Our target is an iron-sulfur cluster assembly accessory protein from Gammaproteobacteria.

Here is its sequence: MTVQTFIPDQSITLTPAAIKHMAAEVSKQDGASAVRISVKPSGCSGFMYDMELVSAPQTDDITIQAADNLTVYLAQDSLTILQGTELDYVKQGLNSILQFRNPNATSECGCGESFSVTK

And here is the 64-residue minibinder we start from: ENPILARMLPKDREEFLRRIRLIRKKYGFYFIEYPDPNDGYVYIDLVYDPKYKDFEDVIKRIAQ

Structure prediction before any mutation:
């Protein structure tokens, strides 16, 4: 078996807290097996994060095997915008939220979104 | 932050994945598989906690 290894410049990262939270959300939703992350146009900052619970990838999705019980798909066309982003689950006051820390973001208006369920 | 990018031919993908899964409980890491960029290779990022100072050496051993 021949496998070459490299040190990449940037990657997308998920904290252990984010993985644990998303795995719990998938396990609660009948018919869901993964979380899918993409970005979509927004009138404020140009883009917003989109997260949904899904049962299958879309064509050419990037597959993150975040844990034995959590698969995360990334839309390939969102990779450039999401590159270098850290997804964390953090306490904000008395509540906890999923937070995208994106070094490519130049504005905070409309760029952060909480996790949503497709009900 | 500590990613390692692994590149391999498709025929080696399943054995590589099998080997890294055996060490997954000892080393806290996850992996990201990219779609084929039309060069015939499989690309997998391994993202791990830098407290595991021997992780890169272990992956190089698994990769042989």

Every structure and every change in binding I describe is a computed prediction, not a measurement.

We begin with two swaps, E15L and I32R. The binder's Glu15, in its first helix, rests against the target's Met1, while Ile32, in its second strand, meets the target's Ile64. This variant probably binds far less strongly than the start, and it has no reliable placement on the target. Putting a charged arginine against a hydrophobic isoleucine is a plausible cause, but we can't separate the two swaps.

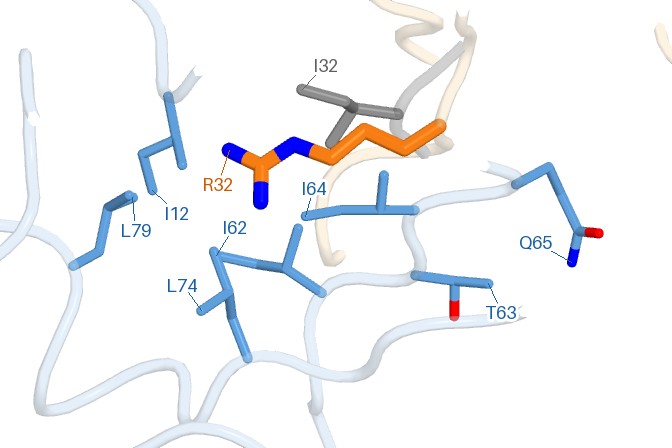
I32R is overlaid on the earlier pose, with the old side chain in gray, the new one in orange, and target residues including Ile62 and Ile64 in blue. Dashes in these pictures mark polar contacts in a single prediction; only those that persist from model to model count as bonds in the text.

The start remains the current lead, and we try I32V with A63G. Binder Ile32 again touches target Ile64. Ala63, in the binder's second helix, nestles against target Val3 and shares a backbone hydrogen bond with it. Introduced into the current lead, the pair produces a large loss in predicted binding. No convincing complex emerges. Both swaps trim away nonpolar surface, so one or both sites may need a snug fit.

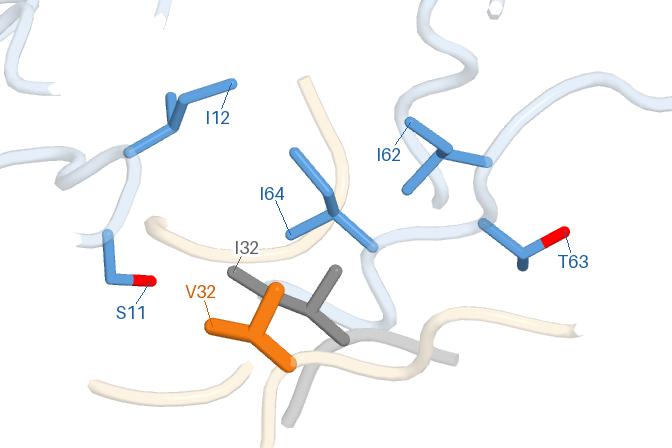
I32V is overlaid on the earlier pose near target Ile12, Ile62 and Ile64.

Now take D12M with A63W. Asp12, in the binder's first helix, touches target Met1 and hydrogen-bonds to the backbone of target Thr2, while binder Ala63 holds target Val3. Here's the takeaway: predicted binding deteriorates sharply. The bound arrangement is too uncertain to read. Tryptophan may not fit where alanine does, although the methionine could also contribute.

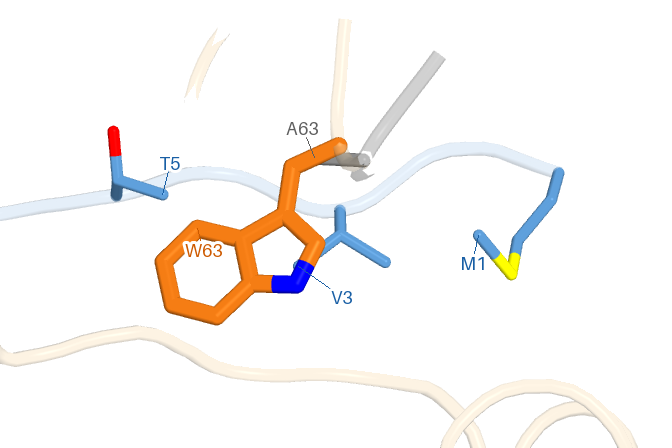
A63W is overlaid on the earlier pose beside target Met1, Val3 and Thr5.

Next come R7S and D45L. Arg7, in the binder's first strand, pairs backbones with target Gln4, hydrogen-bonds to it further, and leans on target Phe6. Asp45, in the third strand, hydrogen-bonds to target Ser11. Given these swaps, computed binding drops steeply, leaving no dependable structure. Losing either side chain's polar contact could be responsible.

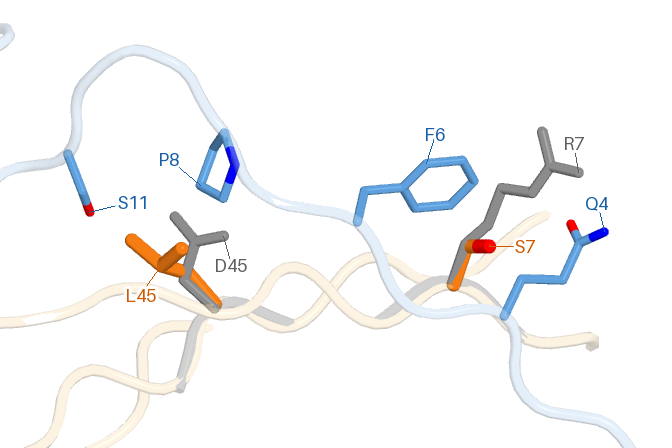
R7S and D45L are overlaid on the earlier pose with target Gln4, Phe6, Pro8 and Ser11.

Consider E1S with L5G. The binder's Glu1 only grazes target Thr13. Its Leu5, in the first strand, pairs backbones with target Phe6 and lies against that residue and target Pro8. Built from the current lead, this variant is predicted to be much the stronger binder, so both swaps carry forward.

Ser1 is just as peripheral as the glutamate. Gly5 keeps the backbone bond but gives up leucine's packing. Meanwhile, binder Tyr43 reaches target Phe6 as binder Arg7 leaves it, and binder Asp45 trades its bond to target Ser11 for contact with target Pro8. Perhaps removing bulk lets this target loop settle against the third strand, though the glycine isn't tested alone.

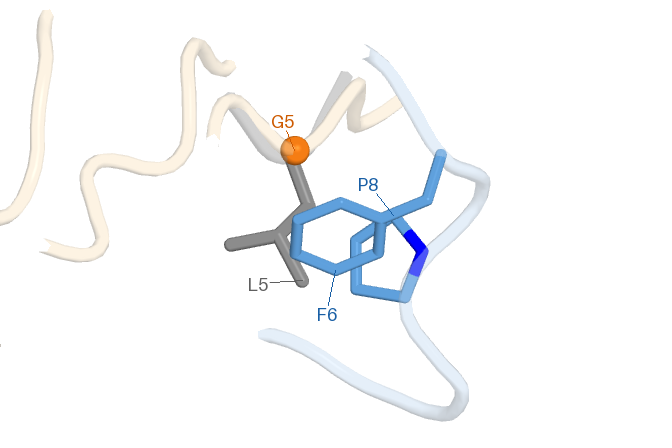
L5G is shown beside target Phe6 and Pro8.

On this new lead we make Y30H. Tyr30, in the binder's second strand, hydrogen-bonds to the backbone of target Ile12 and Leu14, and sits against target Ile64 and Ala66. The Y30H variant probably binds about as strongly, so we keep tyrosine. Histidine loses the Leu14 bond, preserves the other contacts and adds one with target Thr13. Apparently either polar ring can do this job.

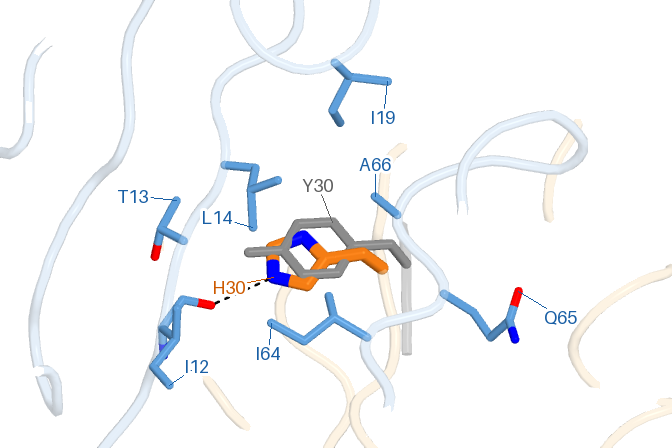
Y30H is shown among target Ile12, Thr13, Leu14, Ile64 and Ala66.

Back in the binder's first helix, we pair D12A with E15V. Both acidic residues touch target Met1, and Asp12 also bonds to the backbone of target Thr2. Introduced into the current lead, these swaps produce a gain in predicted binding, and both stay. Ala12 and Val15 still contact Met1. The Thr2 bond goes, and binder Tyr34 gains one to target Ser11. Nonpolar neighbors may suit methionine better, but neither swap can claim the credit alone.

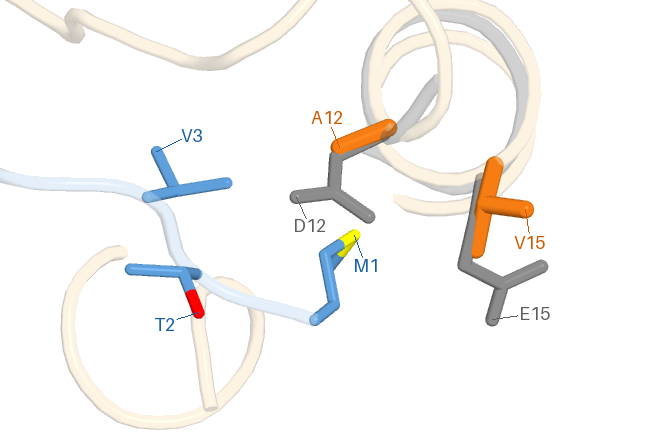
D12A and E15V are shown with target Met1, Thr2 and Val3.

What about R7G with K60I? Binder Arg7 has its hydrogen bonds to target Gln4, while Lys60, in the second helix, just brushes target Thr5. The takeaway is that modelled binding deteriorates badly, with no trustworthy docked arrangement. Glycine removes arginine's side chain and may loosen the strand, though I can't rule out the isoleucine.

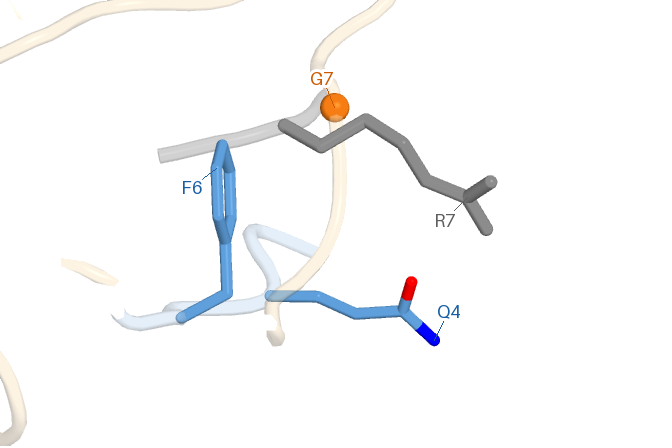
R7G is overlaid on the earlier pose next to target Gln4 and Phe6.

Now we combine P3L with A12D. Pro3, in the binder's first strand, contacts target Pro8 and Gln10, and binder Ala12 contacts target Met1. Given this pair, predicted binding stays roughly level, and the current lead stands. Leu3 keeps only the Pro8 contact, while Asp12 touches Met1 and restores the bond to target Thr2. The swaps may each be neutral, or they may cancel.

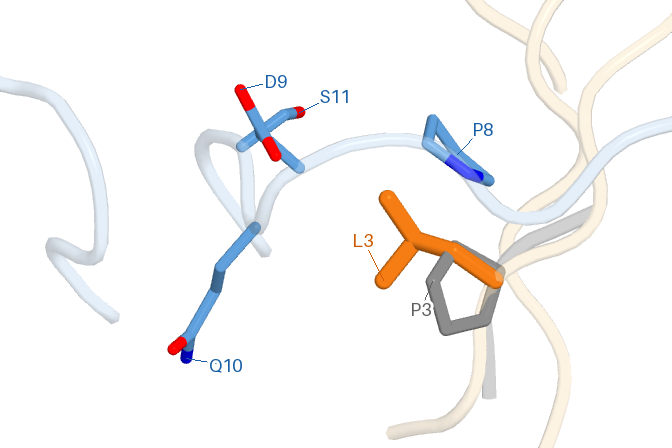
P3L is shown along the target stretch from Pro8 to Ser11.

Next door is I4V, where the binder's Ile4 lies against target Thr5. Built from the current lead, this variant is predicted to be neither clearly stronger nor weaker, so isoleucine stays. Valine only skims target Thr5, Phe6 and Pro8, and binder Tyr34 loses its bond to target Ser11. That suggests neither the closer packing nor that bond contributes much.

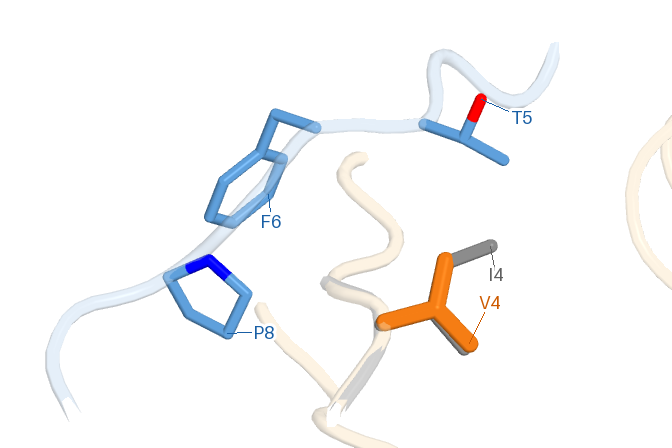
I4V is shown with target Thr5, Phe6 and Pro8.

We try A12D again, this time with E33P. Binder Ala12 touches target Met1, and Glu33, in the binder's second strand, pairs backbones with target Thr63. This variant probably binds far less strongly, and its position on the target is unresolved. Since earlier designs tolerate Asp12, suspicion falls on E33P. It removes the glutamate side chain and also constrains the backbone, and either could matter.

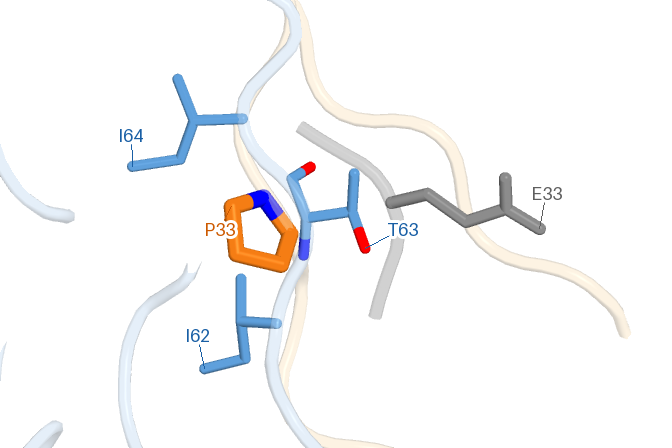
E33P is overlaid on the earlier pose beside target Ile62, Thr63 and Ile64.

Here are two aromatic swaps, R7F and R24Y. Binder Arg7 hydrogen-bonds to target Gln4, and Arg24, in the binder's first helix, forms a salt bridge with target Asp68. Introduced into the current lead, they produce a large loss in computed binding, without a credible complex to inspect. Phenylalanine can't supply arginine's side-chain hydrogen bonds, and tyrosine can't form the salt bridge, so either might be the cause.

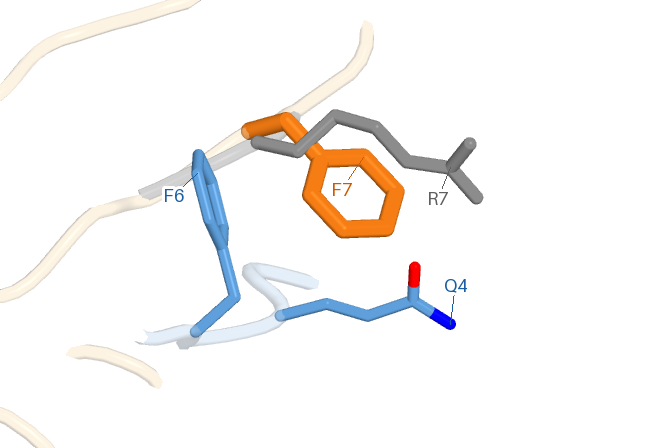
R7F is overlaid on the earlier pose near target Gln4 and Phe6.

Turn to A6L. Ala6, in the binder's first strand, makes only glancing contact with target Val3, Gln4 and Phe6. Here's the takeaway: expected binding deteriorates greatly. Leucine does pack against Val3, but binder Phe16 loses its own contact there. Binder Ile4 also comes off target Thr5, and binder Tyr34 loses its bond to target Ser11. The extra bulk seems to disturb the surrounding fit.

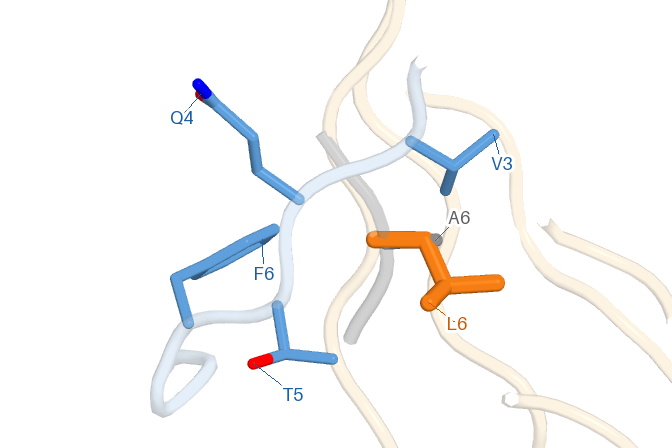
A6L is shown against target Val3, Gln4, Thr5 and Phe6.

With E33K, we reverse the charge of the binder residue that pairs backbones with target Thr63. Given this swap, predicted binding drops a long way, and no bound structure is reliable. Lysine can make ordinary backbone bonds, so the contacts don't explain this. What it shares with the proline variant is the loss of glutamate, which suggests that side chain itself matters.

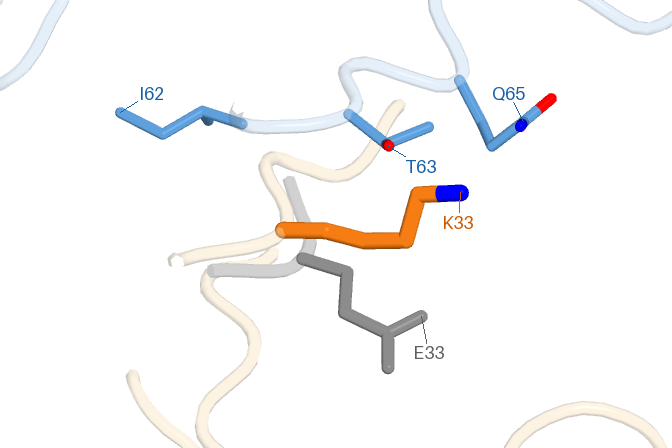
E33K is overlaid on the earlier pose with target Ile62, Thr63 and Gln65.

Now take A6E with F31W. Binder Ala6 lightly touches target Val3, Gln4 and Phe6. Phe31, in the binder's second strand, lies against target Gln65 and pairs with its backbone. Built from the current lead, this variant is predicted to be much the weaker binder.

Glu6 presses on Val3, and Trp31 keeps both kinds of contact with Gln65. Binder Arg24 gains a bond to the Gln65 backbone and packing with target Ala67 and Asp68, while binder Tyr34 lets go of target Ser11. The resemblance to A6L suggests crowding at position 6, though this pair can't establish that.

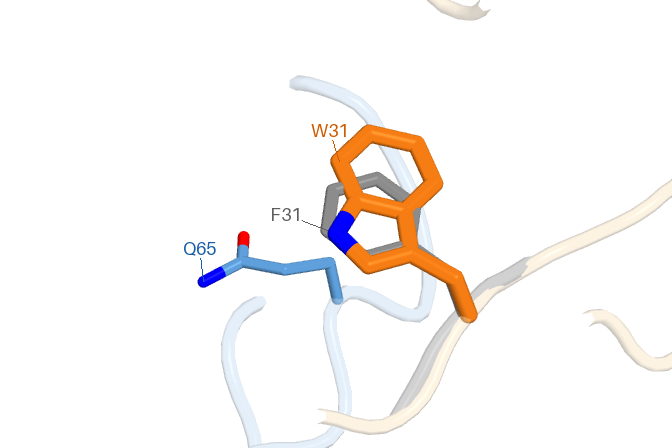
F31W is shown beside target Gln65.

We move to P3Y with I4N. The binder's Pro3 touches target Pro8 and Gln10, and its Ile4 touches target Thr5. This variant probably binds much less strongly, and it finds no well-defined seat on the target. Leucine and valine are tolerated at these respective positions, so the trouble may be tyrosine's bulk, asparagine's weaker preference for strands, or both.

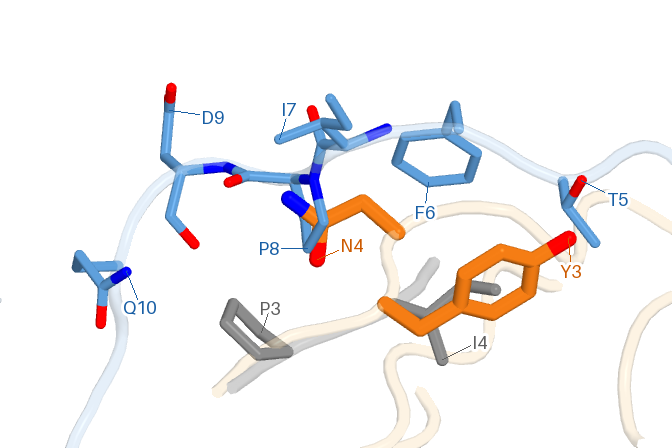
P3Y and I4N are overlaid on the earlier pose along target Thr5 through Gln10.

Now take F31W by itself, replacing the binder phenylalanine that lies on target Gln65. Introduced into the current lead, it produces a gain in predicted binding, and we keep it. Trp31 preserves the backbone bond and packing with Gln65. Binder Arg24 gains contact with target Ala67, and binder Tyr34 loses its bond to target Ser11. The broader ring may cover the glutamine better. This also points to A6E as the liability in the earlier pair.

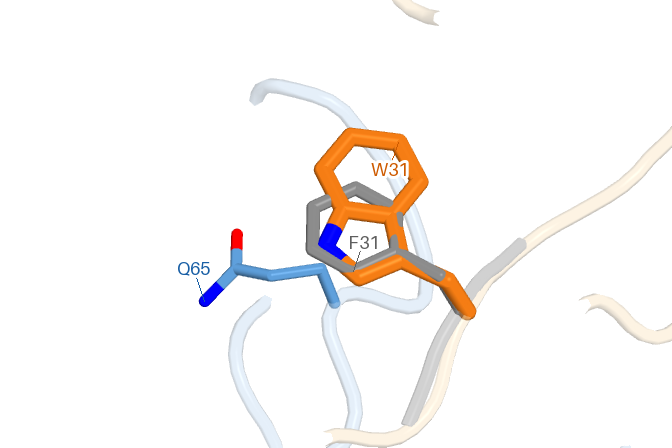
The F31W swap is shown with target Gln65.

That gives us the best design overall, carrying E1S, L5G, D12A, E15V and F31W. It is predicted to bind far better than the start, with a confidently modelled interface.

Here is its sequence: SNPIGARMLPKAREVFLRRIRLIRKKYGFYWIEYPDPNDGYVYIDLVYDPKYKDFEDVIKRIAQ

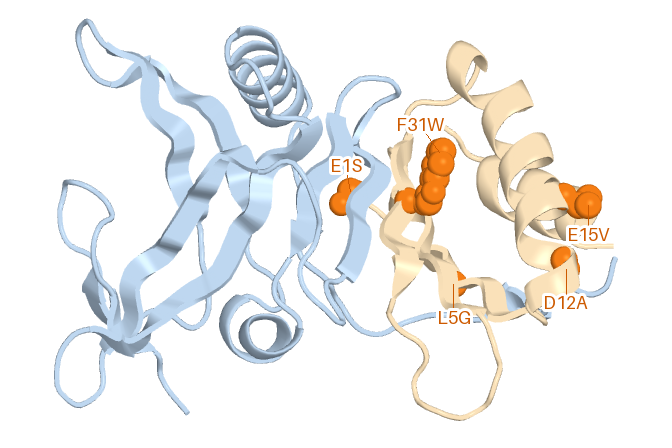
The final complex has the target in pale blue and the binder in pale orange, with side chains that differ from the start as orange spheres.

So what does this target want? The predictions favor backbone pairing in two places. Binder Gly5, Arg7 and Ala63 hold the target's N-terminal loop at Phe6, Gln4 and Val3, while binder Trp31 and Glu33 pair with its strand at Gln65 and Thr63.

Along the loop, they favor small binder residues at 5 and 6, arginine at 7, alanine at 63, and nonpolar Ala12, Val15 and Phe16 around target Met1. Along the strand, they favor a hydrogen-bonding ring at binder position 30, tryptophan at 31, isoleucine at 32 and glutamate at 33, with Arg24 reaching target Asp68. Many of those preferences rest on paired swaps, so hold them loosely. The clearest things to avoid, by these predictions, are adding bulk at binder position 6 and replacing its Glu33.